A surface rich in arginine and lysine poses a chemical problem: a binder must accommodate long, flexible, positively charged side chains while finding nonpolar patches to shield from water. Here that surface belongs to the ribonuclease P protein component of a Clostridiales bacterium, and the binder is a nanobody. All structures and binding outcomes below are computed, not measured.

Target sequence: MRWPFLSSNPFHQTLSGGKWLDKKHRLRKNRDFQYTYKKGRSLGHPLLVIVFRKTRRPETRVGFSINRKFGKAVERNRIKRQLRAITGSRIRQIKQGFDIIFVVRRKAKEASYQDLDIAVYHLLKRGRLLGGREE

Starting nanobody: EVQLVESGGGVVQPGGSLRLSCAASGFILEDNIMSWVRQAPGKGPEWVSSIEAAFGYALYADSVKGRFTISRDNSKNTLYLQMNSLRPEDTALYYCAKESIFDDGVDYSSQGTLVTVSS

Predicted complex (target, then binder):
């Protein structure tokens, strides 16, 4: 969904702007996940793993991987929604042209939103994935 | 060759303090998740603490929160565990470990250093 008062992403005006991760920034297909695992670079954090690779596409796409053993569907959906909100709010700060997967580790079950947001930031910085267009 | 060499164990009275060190070689500590694990006599391994070495983000088991502090010096490729307010229940063989990226498993661990808390 687009707001008529914003160019392409409602988050560009503030750090706390809208929480949309636009459809073009979502990694969805199982084949794309498998390829990213096979060819990508991985970095670990106690709460999350980032797996990423450069692509020929102009946009960065973000996907999430949560093991069924993490918890019940409600718990898995809650953490996925939190990560979508975090990555949506940061998408303009992320370098474009990558496929990125955040893999949720067991210890994330008790993590706050702020803990997850810090983890995402640290992994993006370590992966040299920050430096996209910022507005 | 990956090596983890720990030191600093010993005998201490309840309420006392010890500082454990773990020197890593064969990999860059800053790029990894490091942890301390302990094994008390007759018990299985118990996770104590983990740290993301690049930024220093740390997690602790409930049994040690507020008493133990995990840290590292990336320039020395060395992991630390500061243990304060020690209790008899903290008596164990303490290992440092390099964690697996995708789960909470261990890629490599040290041989262990004994910490004995007794009067």
């Amino acid at each position: 969904m687009r707001w008529p008062f914003l160019s392409s992403n409602p988050f560009h005006q503030t750090l706390s702007g809208g929480k949309w991760l636009d459809k073009k920034h979502r990694l969805r297909k199982n084949r794309d996940f498998q390829y990213t695992y096979k060819k990508g670079r991985s970095l670990g954090h106690p709460l999350l793993v980032i797996v990423f690779r450069k692509t020929r596409r102009p946009e960065t796409r973000v996907g999430f991987s949560i093991n069924r053993k993490f918890g019940k569907a409600v718990e898995r959906n809650r953490i996925k929604r939190q990560l979508r909100a975090i990555t949506g709010s940061r998408i303009r700060q992320i370098k474009q042209g990558f496929d990125i997967i955040f893999v949720v580790r067991r210890k994330a079950k008790e993590a706050s939103y702020q803990d997850l947001d810090i983890a995402v930031y640290h992994l993006l910085k370590r992966g040299r994935l920050l430096g996209g267009r910022e507005e | 060759e990956v090596q983890l060499v720990e030191s600093g164990g010993g005998v201490v009275q309840p309420g006392g303090s010890l500082r454990l060190s773990c020197a890593a070689s064969g990999f860059i500590l800053e790029d990894n998740i490091m942890s301390w694990v302990r094994q008390a006599p007759g018990k299985g391994p118990e996770w104590v603490s983990s740290i993301e070495a690049a930024f220093g983000y740390a997690l602790y088991a409930d049994s040690v929160k507020g008493r133990f502090t995990i840290s590292r010096d990336n320039s020395k490729n060395t992991l630390y565990l500061q243990m304060n307010s020690l209790r008899p229940e903290d008596t164990a063989l303490y290992y440092c470990a390099k964690e697996s990226i995708f789960d909470d498993g261990v890629d490599y661990s040290s041989q262990g250093t004994l910490v004995t808390v007794s009067s």

Residues are numbered sequentially along each chain, not by an antibody scheme. Each round edits the incumbent, the best design so far.

## Round 1

Problem: Binder Asp104 forms salt bridges with target Arg105, Arg106 and Lys107. How does D104W stack up against the starting design?

Solution: It falls behind in predicted binding and is dropped. Tryptophan rests against both arginines, but the salt bridges disappear, as does binder Asp103's backbone hydrogen bond to Arg105. A bulky ring probably suits this charged patch poorly.

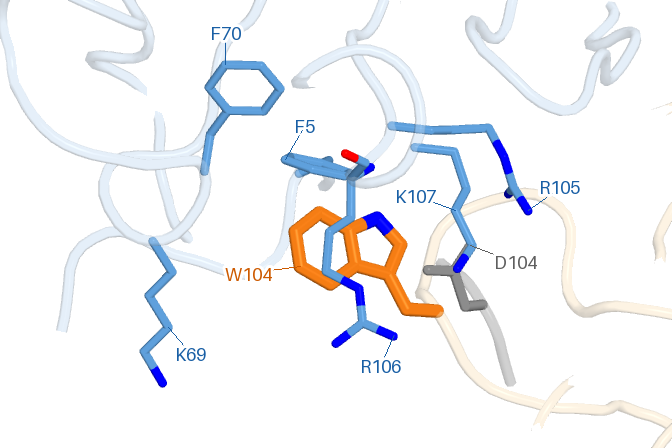
D104W near target Arg105, Arg106 and Lys107, with the old side chain gray, the new one orange and target residues blue. Dashes in these pictures mark polar contacts in a single prediction; the text counts only contacts that most of the models share.

## Round 2

Problem: Binder Ile33 lies against target Gly44, His45 and Pro46, while binder Ile101 touches target Val49 and makes a backbone hydrogen bond to Arg105. Is I33T+I101F a good idea?

Solution: No, predicted binding drops sharply. The model cannot place the variant reliably. Added polarity at 33 or bulk at 101 could be responsible.

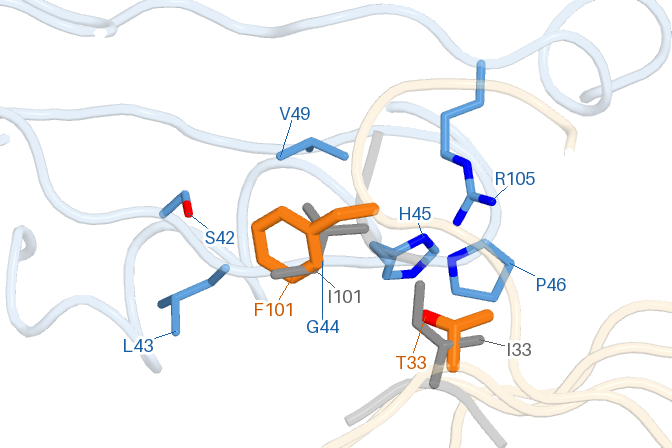
I33T+I101F near target Gly44, His45, Pro46 and Val49.

## Round 3

Problem: Binder Phe55 sits against His122, Lys125 and Arg126 on a target helix. Does F55N improve complementarity?

Solution: No, modelled binding worsens greatly, and no dependable pose emerges. Small, polar asparagine probably cannot replace a ring that covers the histidine and the long basic side chains.

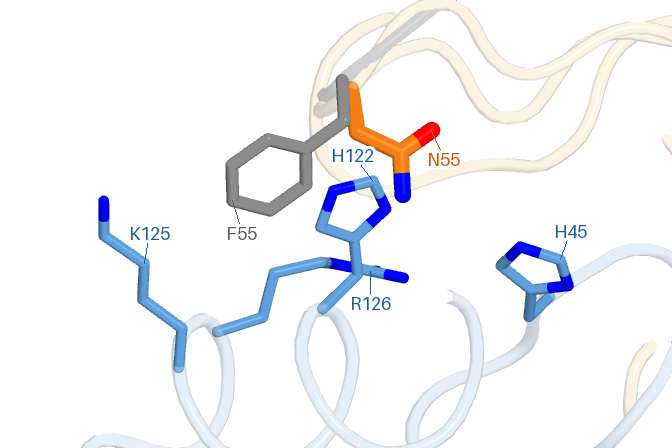
F55N, laid onto the earlier design's pose, near target His122, Lys125 and Arg126.

## Round 4

Problem: Binder Ala54 touches target Arg126, and binder Ile101 meets target Val49 and Arg105. Is A54G+I101N affinity-enhancing, affinity-reducing or neutral?

Solution: Strongly affinity-reducing, by prediction, with the binding geometry left uncertain. Both edits remove nonpolar surface, so either may contribute.

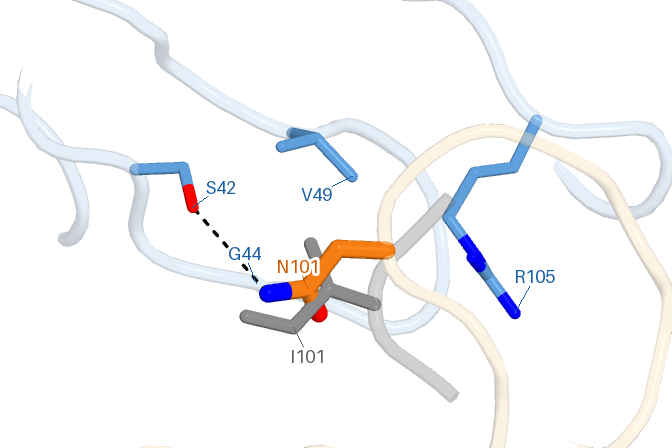
I101N near target Ser42, Gly44, Val49 and Arg105.

## Round 5

Problem: Binder Phe102 lies on the target's strands at Ser42, Val49, Val51 and Val103. How does F102W compare with the incumbent?

Solution: It comes out ahead in predicted binding and becomes the incumbent. Tryptophan keeps the valine contacts but leaves Ser42. Binder Asp103 loses its backbone hydrogen bond, and Asp104 its salt bridges to target Arg105 and Lys107. The larger ring may cover the valines well enough to outweigh those losses.

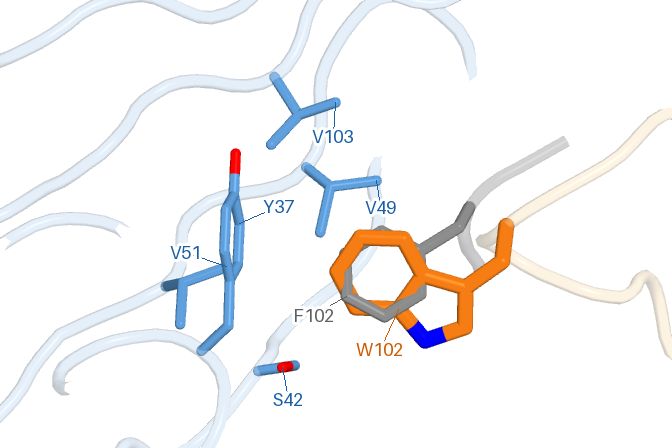
F102W near target Ser42, Val49, Val51 and Val103.

## Round 6

Problem: Binder Glu52 touches target His45 and Pro46 and forms a salt bridge with Arg126. Binder Ile101 now contacts target Gly44 and Val49. Is E52D+I101M a good or bad move?

Solution: A bad move, as computed affinity falls steeply. The shorter Asp52 loses Arg126, Met101 spreads onto target Ser42 and Leu43, and binder Trp102 regains Ser42. This round alone cannot separate the two edits.

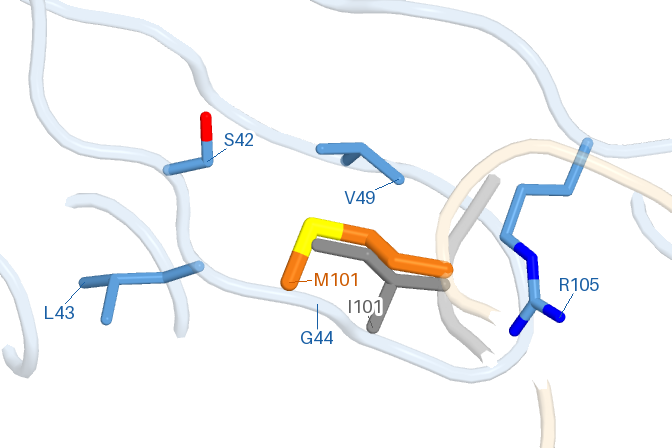
I101M near target Ser42, Leu43, Gly44 and Val49.

## Round 7

Problem: Binder Glu52 meets target His45, Pro46 and Arg126, while binder Asp104 pairs with target Arg106. Does E52D+D104S improve the fit?

Solution: Yes, predicted binding improves, and both edits join F102W in the incumbent. Asp52 again loses Arg126, and Ser104 makes no lasting contact. However, binder Leu59, Trp102 and Asp103 gain contacts with target Leu47, Ser42 and Arg105, respectively. The shorter side chains may let other residues settle closer, though neither edit can be credited alone.

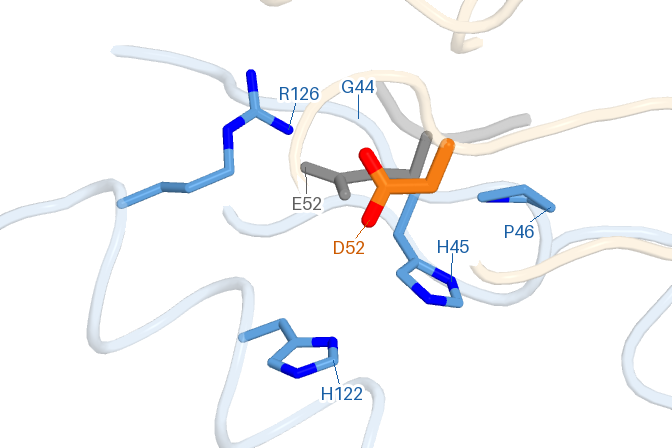
E52D near target His45, Pro46 and Arg126.

## Round 8

Problem: Binder Ile101 rests on target Gly44 and Val49, with a backbone hydrogen bond to Arg105. How should I101M alone be classified?

Solution: As strongly affinity-reducing in the model. Methionine keeps those contacts and adds target Ser42 and Leu43, while binder Tyr57 reaches target Ile118. Yet binder Trp102 loses target Val103, and binder Asp103 loses its packing and salt bridge with Arg105. The longer side chain seems to disturb its neighbors, which may also explain round 6.

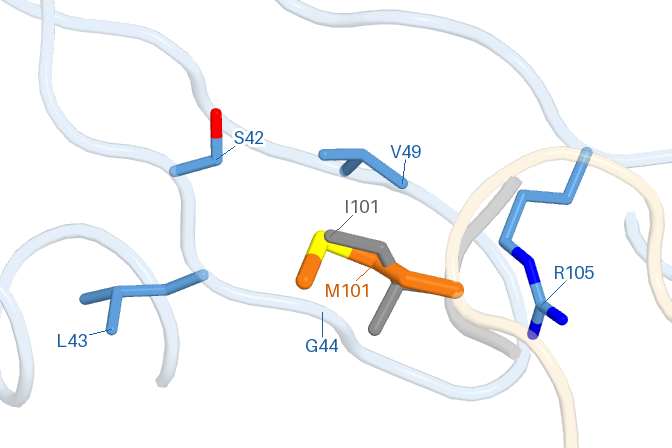
I101M near target Ser42, Leu43, Val49 and Arg105.

## Round 9

Problem: Binder Ala53 has no consistent target contact, while Ile101 meets target Gly44, Val49 and Arg105. Where does A53G+I101M stand against the incumbent?

Solution: Far behind in predicted binding. Met101 again extends to target Ser42 and Leu43, and binder Asp103 again loses Arg105. Binder Asp31 gains a salt bridge to target Arg126, binder Tyr57 reaches target Ile118, and binder Asp52 leaves target His45. Given round 8, methionine is the likelier cause.

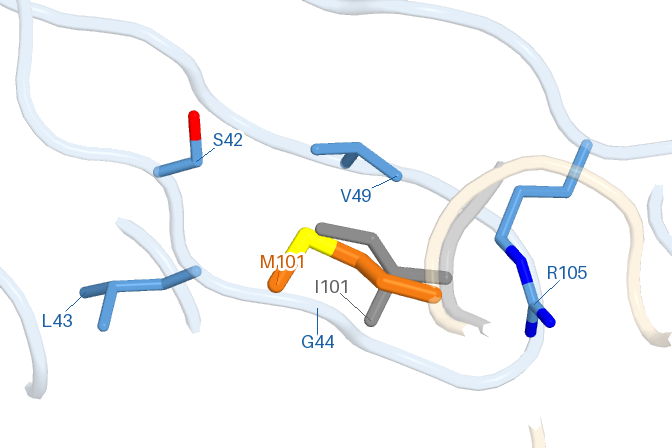
I101M beside target Leu43, Gly44, Val49 and Arg105.

## Round 10

Problem: Binder Tyr57 lies against target His45, Leu47 and Asp115, and binder Ile101 against target Gly44 and Val49. Is Y57F+I101M a good idea for binding?

Solution: No, expected affinity drops. Phe57 keeps the tyrosine's packing partners, and Met101 spreads as before. Binder Asp103 trades its packing and salt bridge with target Arg105, plus its hydrogen bond to Arg106, for a backbone hydrogen bond to Arg105. The setback is smaller than with I101M alone, so Y57F may partly compensate.

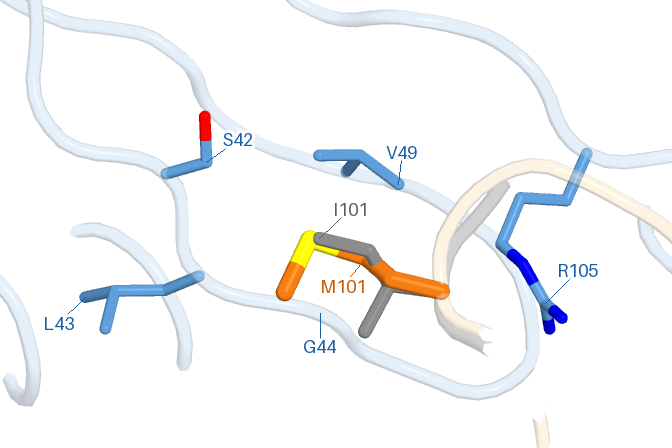
I101M alongside target Ser42, Gly44, Val49 and Arg105.

## Round 11

Problem: Binder Ile33 covers target Gly44, His45 and Pro46, binder Ile51 only grazes Pro46, and binder Leu59 meets target Pro46, Leu47 and Lys107. Does I33E+I51M+L59W improve complementarity?

Solution: No, predicted binding is much worse. The pose is too uncertain for contacts to explain why. Burying a charge at 33 or crowding the target loop at 59 are both plausible causes.

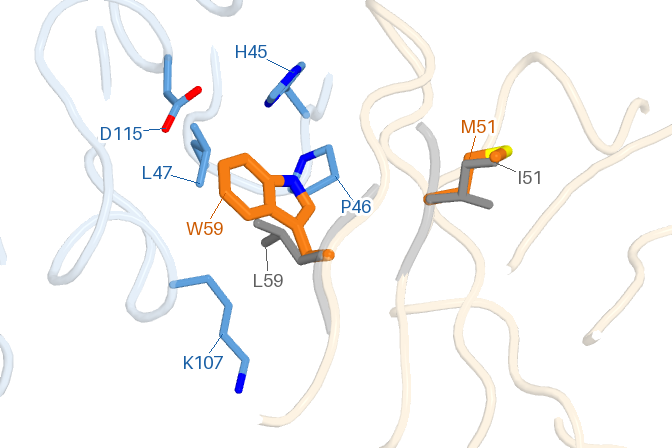
I51M+L59W, laid onto the earlier design's pose, near target Pro46, Leu47 and Lys107.

## Round 12

Problem: Binder Phe55 covers target His122, Lys125 and Arg126. Binder Ile101 meets target Gly44, Val49 and Arg105, and binder Asp103 holds target Arg105 and Arg106. Does F55H+I101W+D103G enhance affinity, reduce it or leave it unchanged?

Solution: It greatly reduces computed affinity, and the model settles on no clear placement. A more polar ring, extra bulk and a deleted acid could each play a part.

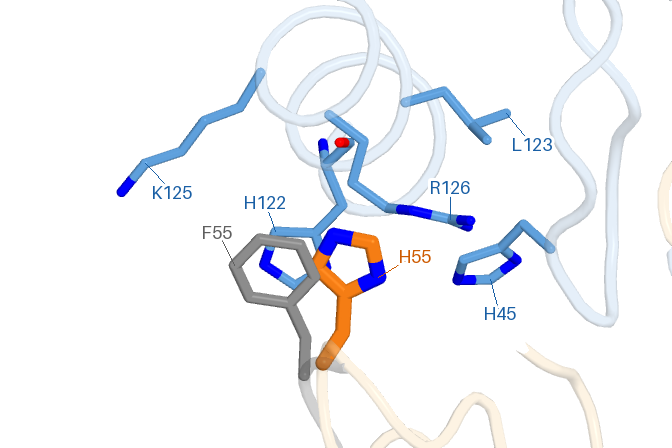
F55H, laid onto the earlier design's pose, near target His122, Lys125 and Arg126.

## Round 13

Problem: Binder Ile101 touches target Gly44 and Val49 and makes a backbone hydrogen bond to Arg105. Binder Asp103 pairs with that arginine and bonds to the backbone of target Arg106. How does I101P+D103T measure up?

Solution: Far behind the incumbent in predicted binding, with no trustworthy pose. Proline lacks a backbone NH and threonine lacks a charge, so either might loosen the hold on Arg105.

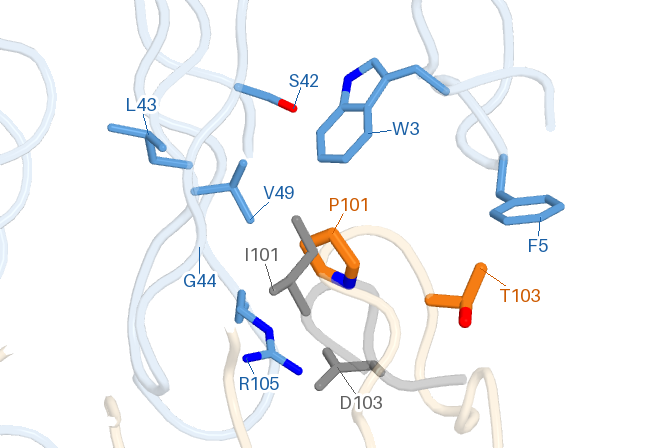
I101P+D103T near target Gly44, Val49 and Arg105.

## Round 14

Problem: Binder Phe55 contacts target His122, Lys125 and Arg126, and binder Tyr57 contacts target His45, Leu47 and Asp115. Is F55N+Y57L a good or bad move?

Solution: A bad move, with a large drop in modelled binding. The variant's placement is unresolved. F55N alone has a similar effect in round 3, so this says little about Leu57.

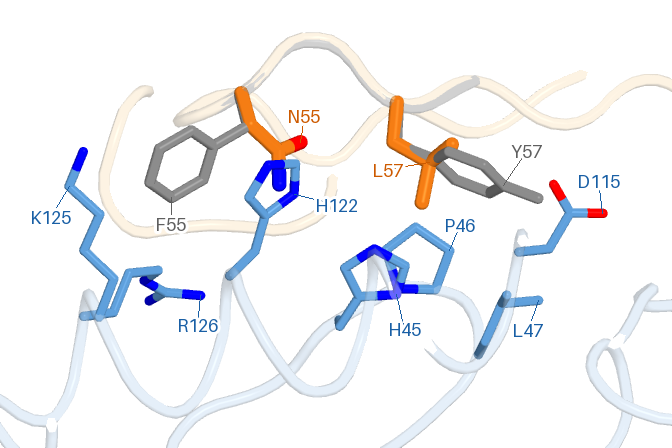
F55N+Y57L, laid onto the earlier design's pose, near target His45, Leu47, His122 and Arg126.

## Round 15

Problem: Binder Glu30, Ala53 and Val106 make no persistent contact with the target. Does E30R+A53G+V106Y improve the fit?

Solution: Yes, predicted binding improves, and all three edits are kept. None of the new residues touches the target steadily, and binder Asp52 loses target His45. The contacts do not explain the gain, though an indirect effect on loop shape is possible.

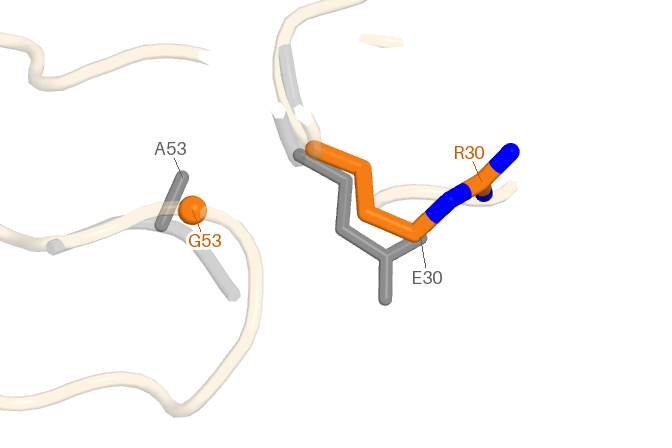
E30R+A53G, with no target residue close enough to be drawn.

## What the target favors

The best design overall carries E30R+E52D+A53G+F102W+D104S+V106Y and is predicted to bind far better than the starting nanobody.

Final sequence: EVQLVESGGGVVQPGGSLRLSCAASGFILRDNIMSWVRQAPGKGPEWVSSIDGAFGYALYADSVKGRFTISRDNSKNTLYLQMNSLRPEDTALYYCAKESIWDSGYDYSSQGTLVTVSS

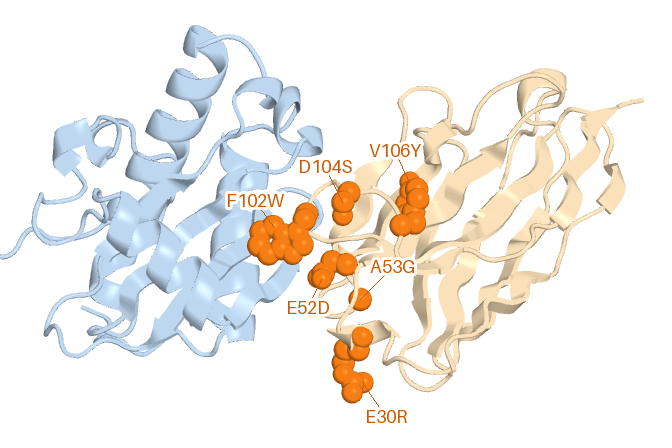
The whole final complex, with the target pale blue, the binder pale orange and side chains that differ from the start as orange spheres.

The predictions favor two aromatic anchors on the binder: phenylalanine at 55, against the target helix bearing His122, Lys125 and Arg126, and tryptophan at 102, over the valines of the target's strands. Binder position 101 favors compact, branched isoleucine. Every variant replacing it fares worse, although only methionine is tested alone.

Around these anchors, binder Ile33, Tyr57 and Leu59 supply nonpolar surface to the target stretch from Gly44 to Leu47, though none is edited alone. Binder Glu99 and Asp103 pair with target Arg105, supported by backbone hydrogen bonds from binder Ser100 and Ile101. Other salt bridges appear dispensable, since the shorter Asp52 and Ser104 are favored together without them.

The predictions argue against asparagine at 55, methionine at 101 and tryptophan at 104. Despite the target's positive charge, they favor well-fitted nonpolar side chains and a focused hold on Arg105 over making as many salt bridges as possible.